# A minibinder meets a phage connector protein

A tryptophan in a loop is the landmark of this site on the phage gp6-like head-tail connector protein. Facing it is a helical minibinder of 89 residues. Every structure and outcome here is a computational prediction about their interface, and none is measured.

Target sequence: MSDLLEDVSNFLDITWDMDIRERKKLSGIVERGKAYLEGKIGFCDFESETQEKELLLNYCMYARAGQVDEFIQNYKSEIISLQMRSFRRKAGGCDAKT

Starting binder: DVDEIDVDEESFDEVMRKVKRLMRQHADDPEAVTAIHEAVKAAIHAKIKATASDPKERQRAIRLLARLTIYFHIFMRRYMRRLRRRAAQ

Predicted structure:
Amino acid sequence: MSDLLEDVSNFLDITWDMDIRERKKLSGIVERGKAYLEGKIGFCDFESETQEKELLLNYCMYARAGQVDEFIQNYKSEIISLQMRSFRRKAGGCDAKT
Amino acid sequence: DVDEIDVDEESFDEVMRKVKRLMRQHADDPEAVTAIHEAVKAAIHAKIKATASDPKERQRAIRLLARLTIYFHIFMRRYMRRLRRRAAQ
């Protein structure tokens, strides 16, 4: 089990041994969460204790409960903040690179 | 009181309604809210363990845990926001 999947499991209070179907379902939620956040923000580091990792953990919590729309509403300002971080990096990197 | 909540005999909607009522009754007591969360979580964990050979009932119990977890998280997030607003006055 990956360190990220283990971190998600701990965040969700999964204290039992998941069967293969439960693992696949959780892994699917994690992959959808990574894709969603990368699509909104650009580059994300989900391995370090970053703001985007905190967002991914919370995405997974809401997604498991069938409430991704509530996640989007409740974390809108945090997502915008990371979009602004990505914009600043591109502006600086674009000048240096181009 | 958490004794009023029976995860084995009640619908998940009724369990969550009672959890919400109990937590709201203790809205300014985070230790009481945490204790309610832990007690209901323990009962759901016991049900997940007890239904290992019944995939439908096991999955239903896991979904109830997901509903409990998110409600508790949102409740505590709102409590912390209220606390910060009071401190800023």
């Amino acid at each position: 089990m990956s360190d990220l999947l283990e971190d998600v499991s701990n965040f969700l209070d999964i204290t039992w041994d998941m069967d293969i179907r439960e693992r696949k379902k959780l892994s699917g939620i994690v992959e959808r969460g990574k894709a969603y956040l990368e699509g909104k923000i650009g580059f994300c580091d989900f391995e370090s204790e970053t703001q985007e990792k905190e967002l991914l953990l919370n995405y997974c919590m809401y997604a498991r409960a069938g409430q991704v729309d509530e996640f989007i509403q409740n974390y809108k300002s945090e997502i915008i903040s990371l979009q602004m971080r990505s914009f600043r990096r591109k502006a600086g990197g674009c000048d240096a690179k181009t | 009181d958490v004794d009023e909540i029976d995860v084995d005999e009640e619908s998940f909607d009724e369990v969550m309604r009672k959890v919400k009522r109990l937590m709201r009754q203790h809205a300014d007591d985070p230790e009481a809210v945490t204790a309610i969360h832990e007690a209901v979580k323990a009962a759901i964990h016991a049900k997940i363990k007890a239904t290992a050979s019944d995939p439908k009932e096991r999955q239903r119990a896991i979904r109830l845990l997901a509903r409990l977890t998110i409600y508790f998280h949102i409740f505590m997030r709102r409590y912390m926001r209220r606390l910060r607003r009071r401190a800023a006055q």

That tryptophan, target W16, shares its loop with D13, T15 and D17. The binder's second helix meets the loop, while its third runs from there across a helical surface bearing target M61, Y62 and Y75. Each mutant is made from, and compared with, the best design so far, which we call the baseline. Replacements are always in the binder.

## Around the tryptophan loop

Is there any binding penalty from K41Y+I48Q+I70V+R77H? Yes, a large one is predicted. In the baseline, binder K41 and R77 form salt bridges with target D13 and E78, I48 rests on target W16, and I70 covers the patch around target M61 and Y62. The mutant cannot be placed reliably on the target. Losing charge pairs and nonpolar contact together could explain this, but no single replacement can be blamed.

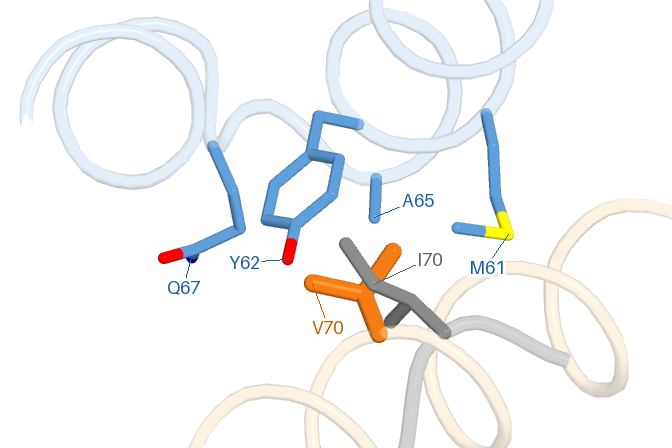
I70V beside target M61, Y62, A65 and Q67, with the old side chain gray, the new one orange and target residues blue. These views use one predicted model apiece and draw its polar contacts as dashes; some don't hold up in repeat predictions, and the text doesn't count them.

How would you sum up the effect of I48L? Predicted binding is reduced, and the baseline stays. Leucine still lies against target W16, but binder H45 loses its contact with that ring. Leucine branches farther from the backbone than isoleucine, so its shape may disturb the neighboring packing.

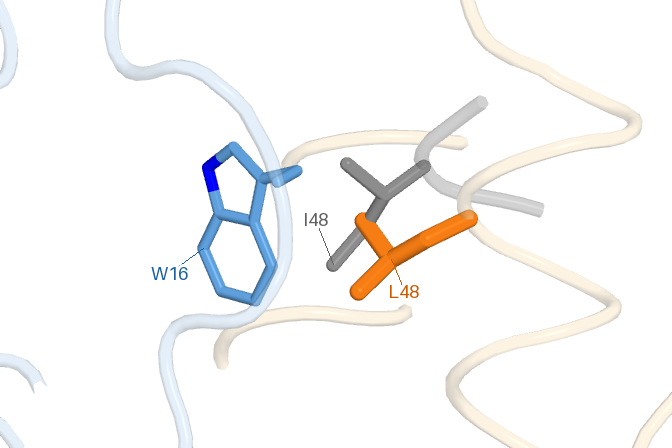
I48L beside target W16.

Does binding rise after H45Q? Yes, it is predicted to rise, and this mutant becomes the baseline. On the second helix, glutamine keeps histidine's hydrogen bond to the target D13 backbone and its contact with target T15. It lets go of target W16, while binder K49 settles against both T15 and W16. The more flexible side chain may give its neighbor room to reach the loop.

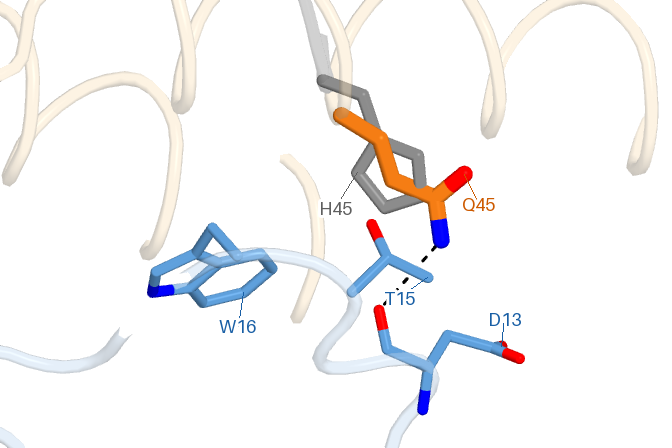
H45Q with target D13, T15 and W16.

Suppose you are considering ordering L65H: should it bind better or worse than the baseline? Better, by prediction, and we carry it forward. Leucine on the third helix simply leans on target W16. Histidine does that too, and adds hydrogen bonds to the target's D13 backbone and R64. A compact ring with polar nitrogens seems to suit a spot where an aromatic surface borders polar groups.

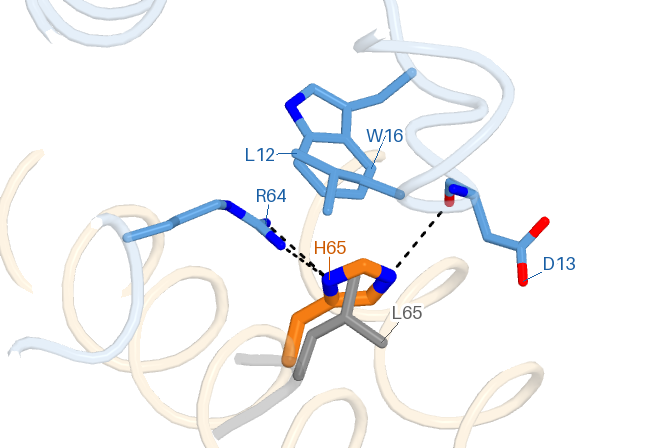
L65H among target L12, D13, W16 and R64.

## Where the loop meets the helices

Does T69L bind less well than the baseline? No, it is expected to bind about as well, and the baseline keeps threonine. This third-helix position trades contact with target M61 for target L12, while binder A66 regains target A65. The extra nonpolar bulk appears to move the packing without improving it.

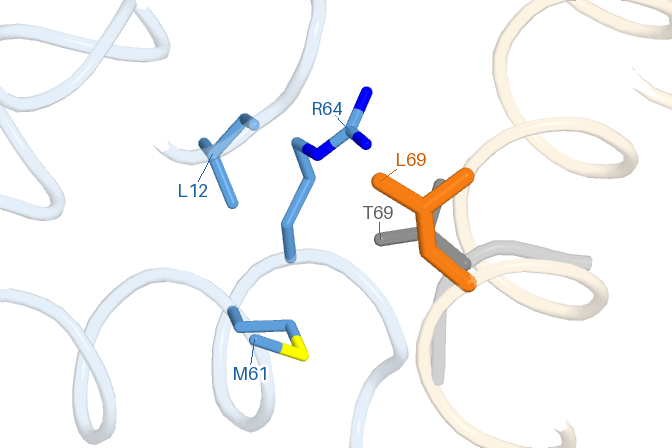
T69L with target L12, M61 and R64.

True or false: K41Y+K49H+H65Y+I70E and the baseline bind about equally? False; predicted binding is far worse. No dependable arrangement of the complex emerges, so we can reason only from the old contacts. The mutant removes the lysine paired with target D13, alters binder positions 49 and 65 against target W16, and puts a carboxylate where isoleucine covers target M61, Y62 and A65. Burying that charge could be costly, though its share is unknown.

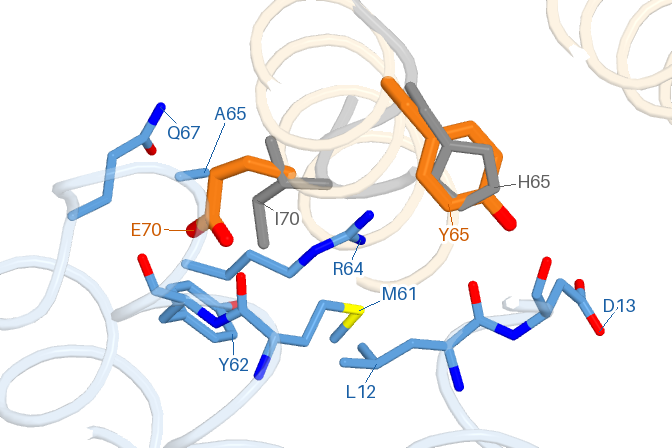
H65Y+I70E laid onto the baseline's pose, with target residues including D13, M61, Y62 and R64.

Does K49R+R58N+H65K+H73N carry a penalty? Yes, a heavy predicted one, and the binder sits differently. Positions 49 and 58 lose their hold on the target loop, and the salt bridge from binder R58 to target E22 disappears. Binder K65 now meets target F11 and D13, while binder N73 bonds to target D7, leaving M61, Y62 and Y75 behind. The new contacts apparently cannot make up for the old arrangement.

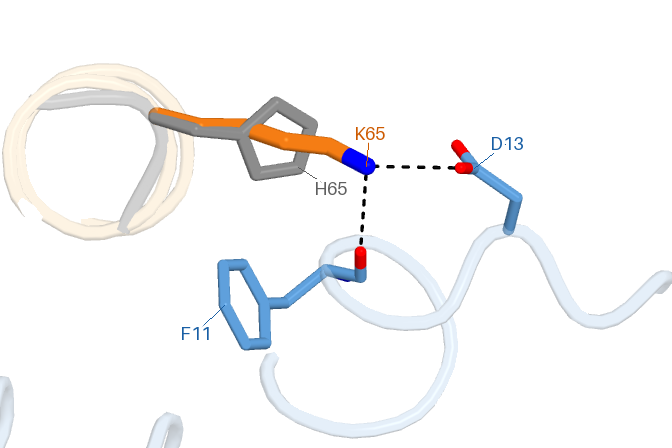
H65K near target F11 and D13, with the old binder laid onto the new pose.

What is the binding consequence of D8E+I48V+I70V+I74N? Predicted binding is enhanced, and all four replacements enter the baseline. Binder N74 keeps isoleucine's contact with target Y62 and adds hydrogen bonds to target Y62 and E70. The valines retain their predecessors' partners: target W16 for position 48, and target M61, Y62 and A65 for position 70. Binder position 8, in a loop, makes no lasting contact before or after. An amide beside a tyrosine and a carboxylate is an appealing explanation, but nothing isolates it.

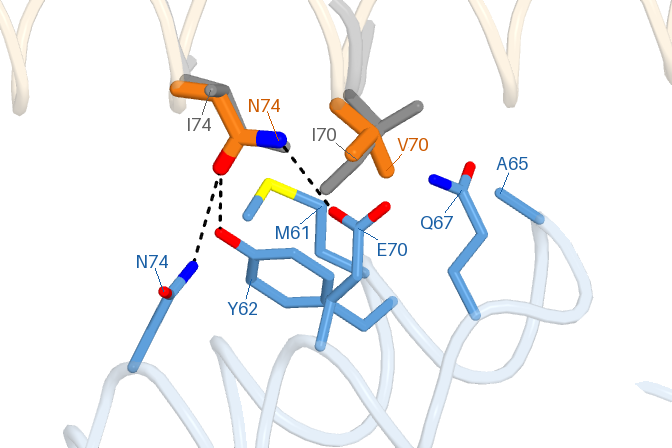
I70V+I74N with target residues including M61, Y62, A65 and E70.

Does K41H+H65Y+R67W+R77Q raise binding? No, computed binding falls. Binder H41 offers target D13 a hydrogen bond in place of a salt bridge, and Q77 loses arginine's bond to the backbone of target N74. Binder Y65 keeps target W16 and the D13 backbone but drops target R64, while binder Q45 shifts its hydrogen bond to target T15. Position 67 only grazes the target either way. A weaker polar network may be the combined cost.

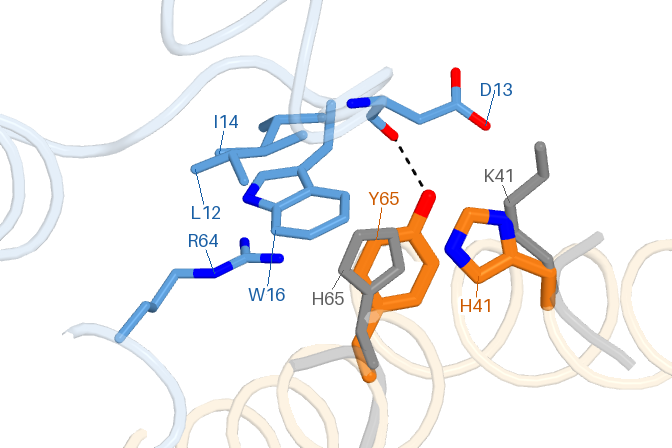
H65Y+K41H with target L12, D13, I14, W16 and R64.

## Along the binder's third helix

If you order R58G+A66L+V70S+H73D, should you expect better or worse binding? Far worse, by prediction, with no trustworthy bound arrangement. Glycine removes the side chain that reaches target D17 and E22, and leucine adds bulk against target R64 and A65. Serine and aspartate bring a hydroxyl and a charge to positions that cover target M61 and Y62. Any of these could contribute.

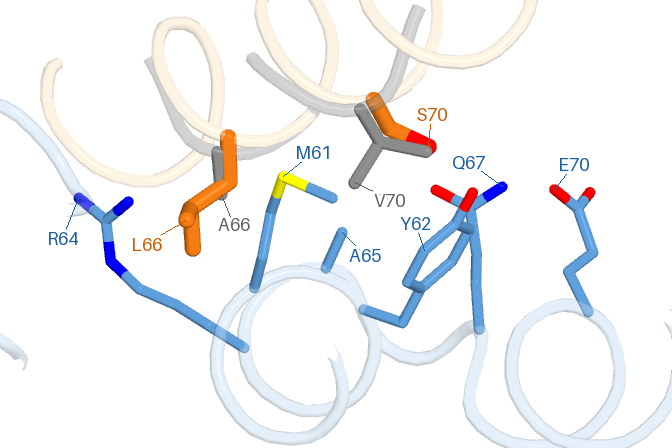
V70S+A66L laid onto the baseline's pose, with target residues including M61, Y62, R64 and A65.

Does H73N by itself bind less well than the baseline? No, modelled binding is about the same, and histidine stays. Asparagine preserves the contact with target M61 and the hydrogen bond to target Y75, and exchanges packing on target Y62 for a hydrogen bond. Either polar side chain seems adequate, which suggests that H73N alone does not explain the earlier mutant that sits differently.

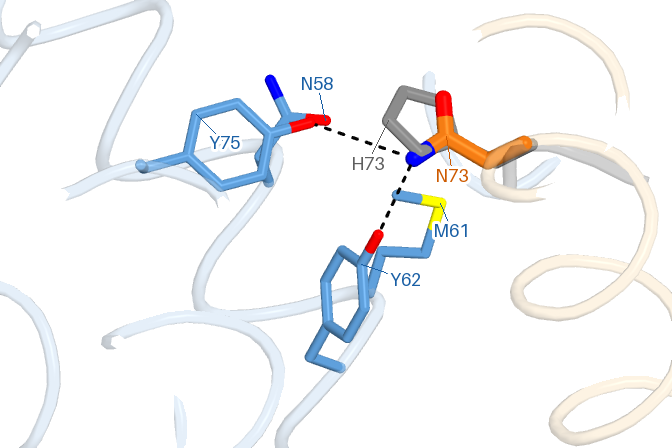
H73N with target N58, M61, Y62 and Y75.

Q59G and the baseline bind about equally: true or false? True, as predicted, so the baseline is unchanged. Binder Q59 merely brushes target R21, and glycine makes no persistent contact. There seems to be little here to lose.

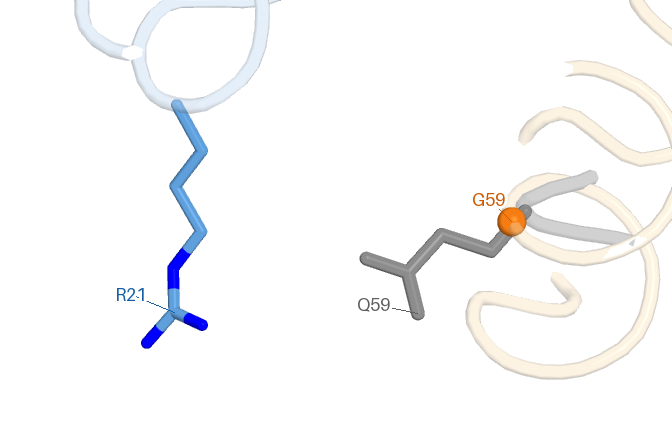
Q59G near target R21.

## From the tryptophan to the methionine patch

Is there a price for V48W+H65S+V70L+N74V? Yes, a steep fall in predicted binding. Binder S65 scarcely reaches target W16 and lacks histidine's bonds to target D13 and R64. Binder V74 still touches target Y62 but cannot supply asparagine's hydrogen bonds. The larger W48 and L70 stay on their patches, while binder Q45 loses its packing on the loop. Added bulk apparently does not compensate for the lost polar contacts.

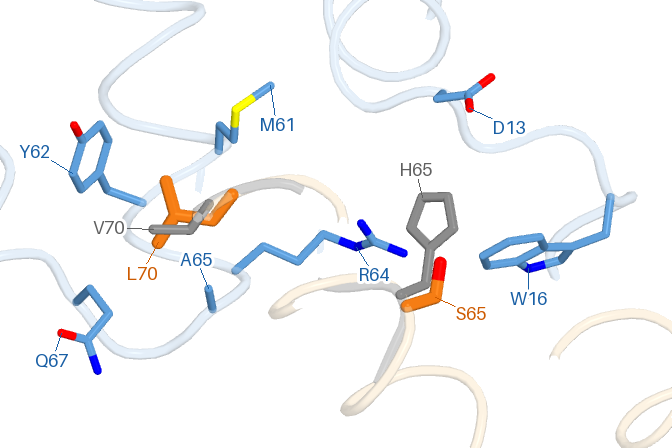
V70L+H65S with target residues including D13, W16, M61, Y62 and R64.

What, in short, does I62E do? It greatly reduces predicted binding. Isoleucine on the third helix lies against target W16 and E22; glutamate leaves both and forms salt bridges with target K25 and R64. Because this replacement comes alone, the lesson is clearer: nonpolar cover beside the tryptophan seems worth more than these new charge pairs. Repulsion from target E22 may add to the cost.

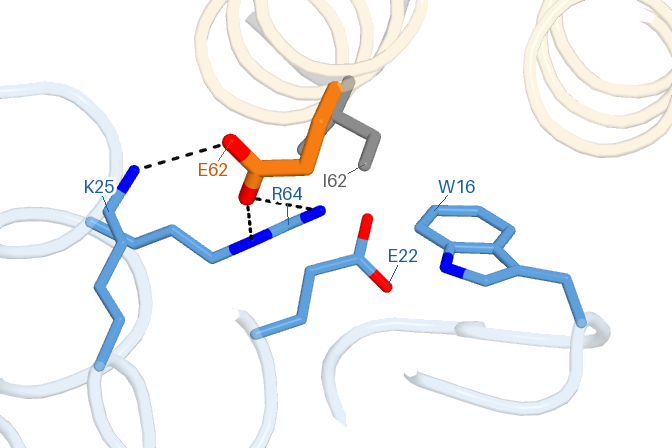
I62E among target W16, E22, K25 and R64.

Does binding go up with K41N+K49L+A66W+R77T? No, it is predicted to fall sharply. Binder position 41 trades its salt bridge to target D13 for a hydrogen bond, and positions 49 and 77 disengage from target W16 and N74 respectively. Binder W66 touches target R64 and A65, just as alanine does. Losing the long, positive side chains may matter, as may crowding at position 66, and we cannot separate the effects.

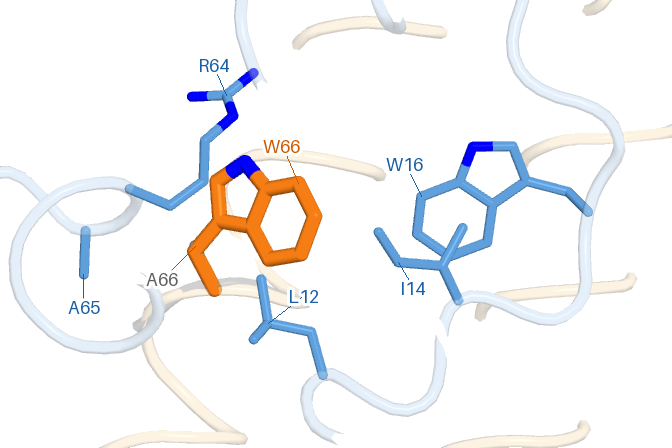
A66W with target L12, I14, W16, R64 and A65.

Would ordering T69L on the present baseline buy better or worse binding? Neither; predicted binding is about the same, and threonine remains. This time leucine reaches both target L12 and M61, binder H65 gains a bond to the target L12 backbone, and binder V70 reaches target Q67. These added contacts do not explain the unchanged outcome.

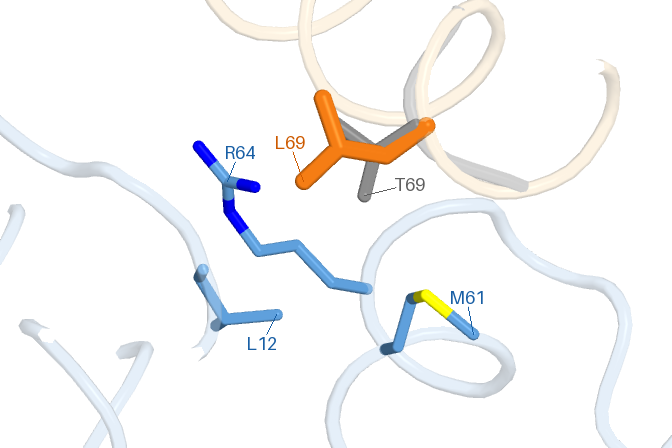
T69L beside target L12, M61 and R64.

## The interface as a whole

The best design overall carries D8E+H45Q+I48V+L65H+I70V+I74N. It is predicted to bind far better than the starting binder, with a confidently modelled interface.

Final binder: DVDEIDVEEESFDEVMRKVKRLMRQHADDPEAVTAIHEAVKAAIQAKVKATASDPKERQRAIRLHARLTVYFHNFMRRYMRRLRRRAAQ

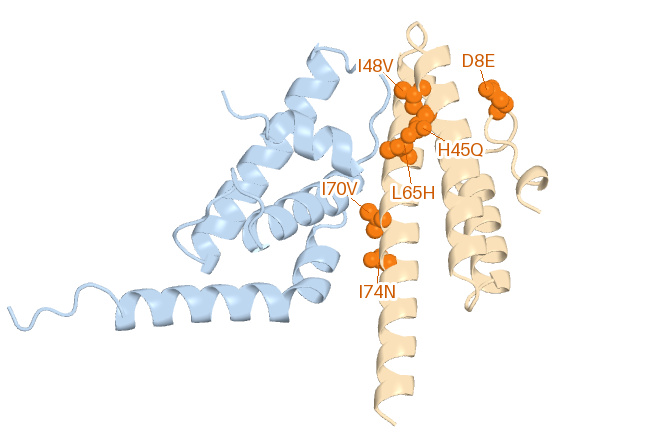
The whole final complex, with the target pale blue, the binder pale orange and side chains that differ from the start as orange spheres.

So what does this target want? Around target W16, the predictions favor compact nonpolar side chains, valine or isoleucine at binder position 48 and isoleucine at 62, with K49 alongside. They favor glutamine at 45 and histidine at 65, which combine packing with hydrogen bonds to the loop's backbone. Binder K41 and R58 pair with target D13 and E22, and R77 reaches the backbone of target N74, although the case for keeping these rests on combined replacements.

On the target's M61 and Y62 surface, the favored design has small residues at binder positions 66 and 70, then hydrogen-bonding ones: histidine or asparagine at 73 and asparagine at 74. Positions 59 and 69 tolerate the replacements tried. The predictions argue directly against leucine at 48 and glutamate at 62. More tentatively, they argue against polar residues at 70, bulk at 66, replacing H65, and stripping away the positive side chains that flank the nonpolar contacts.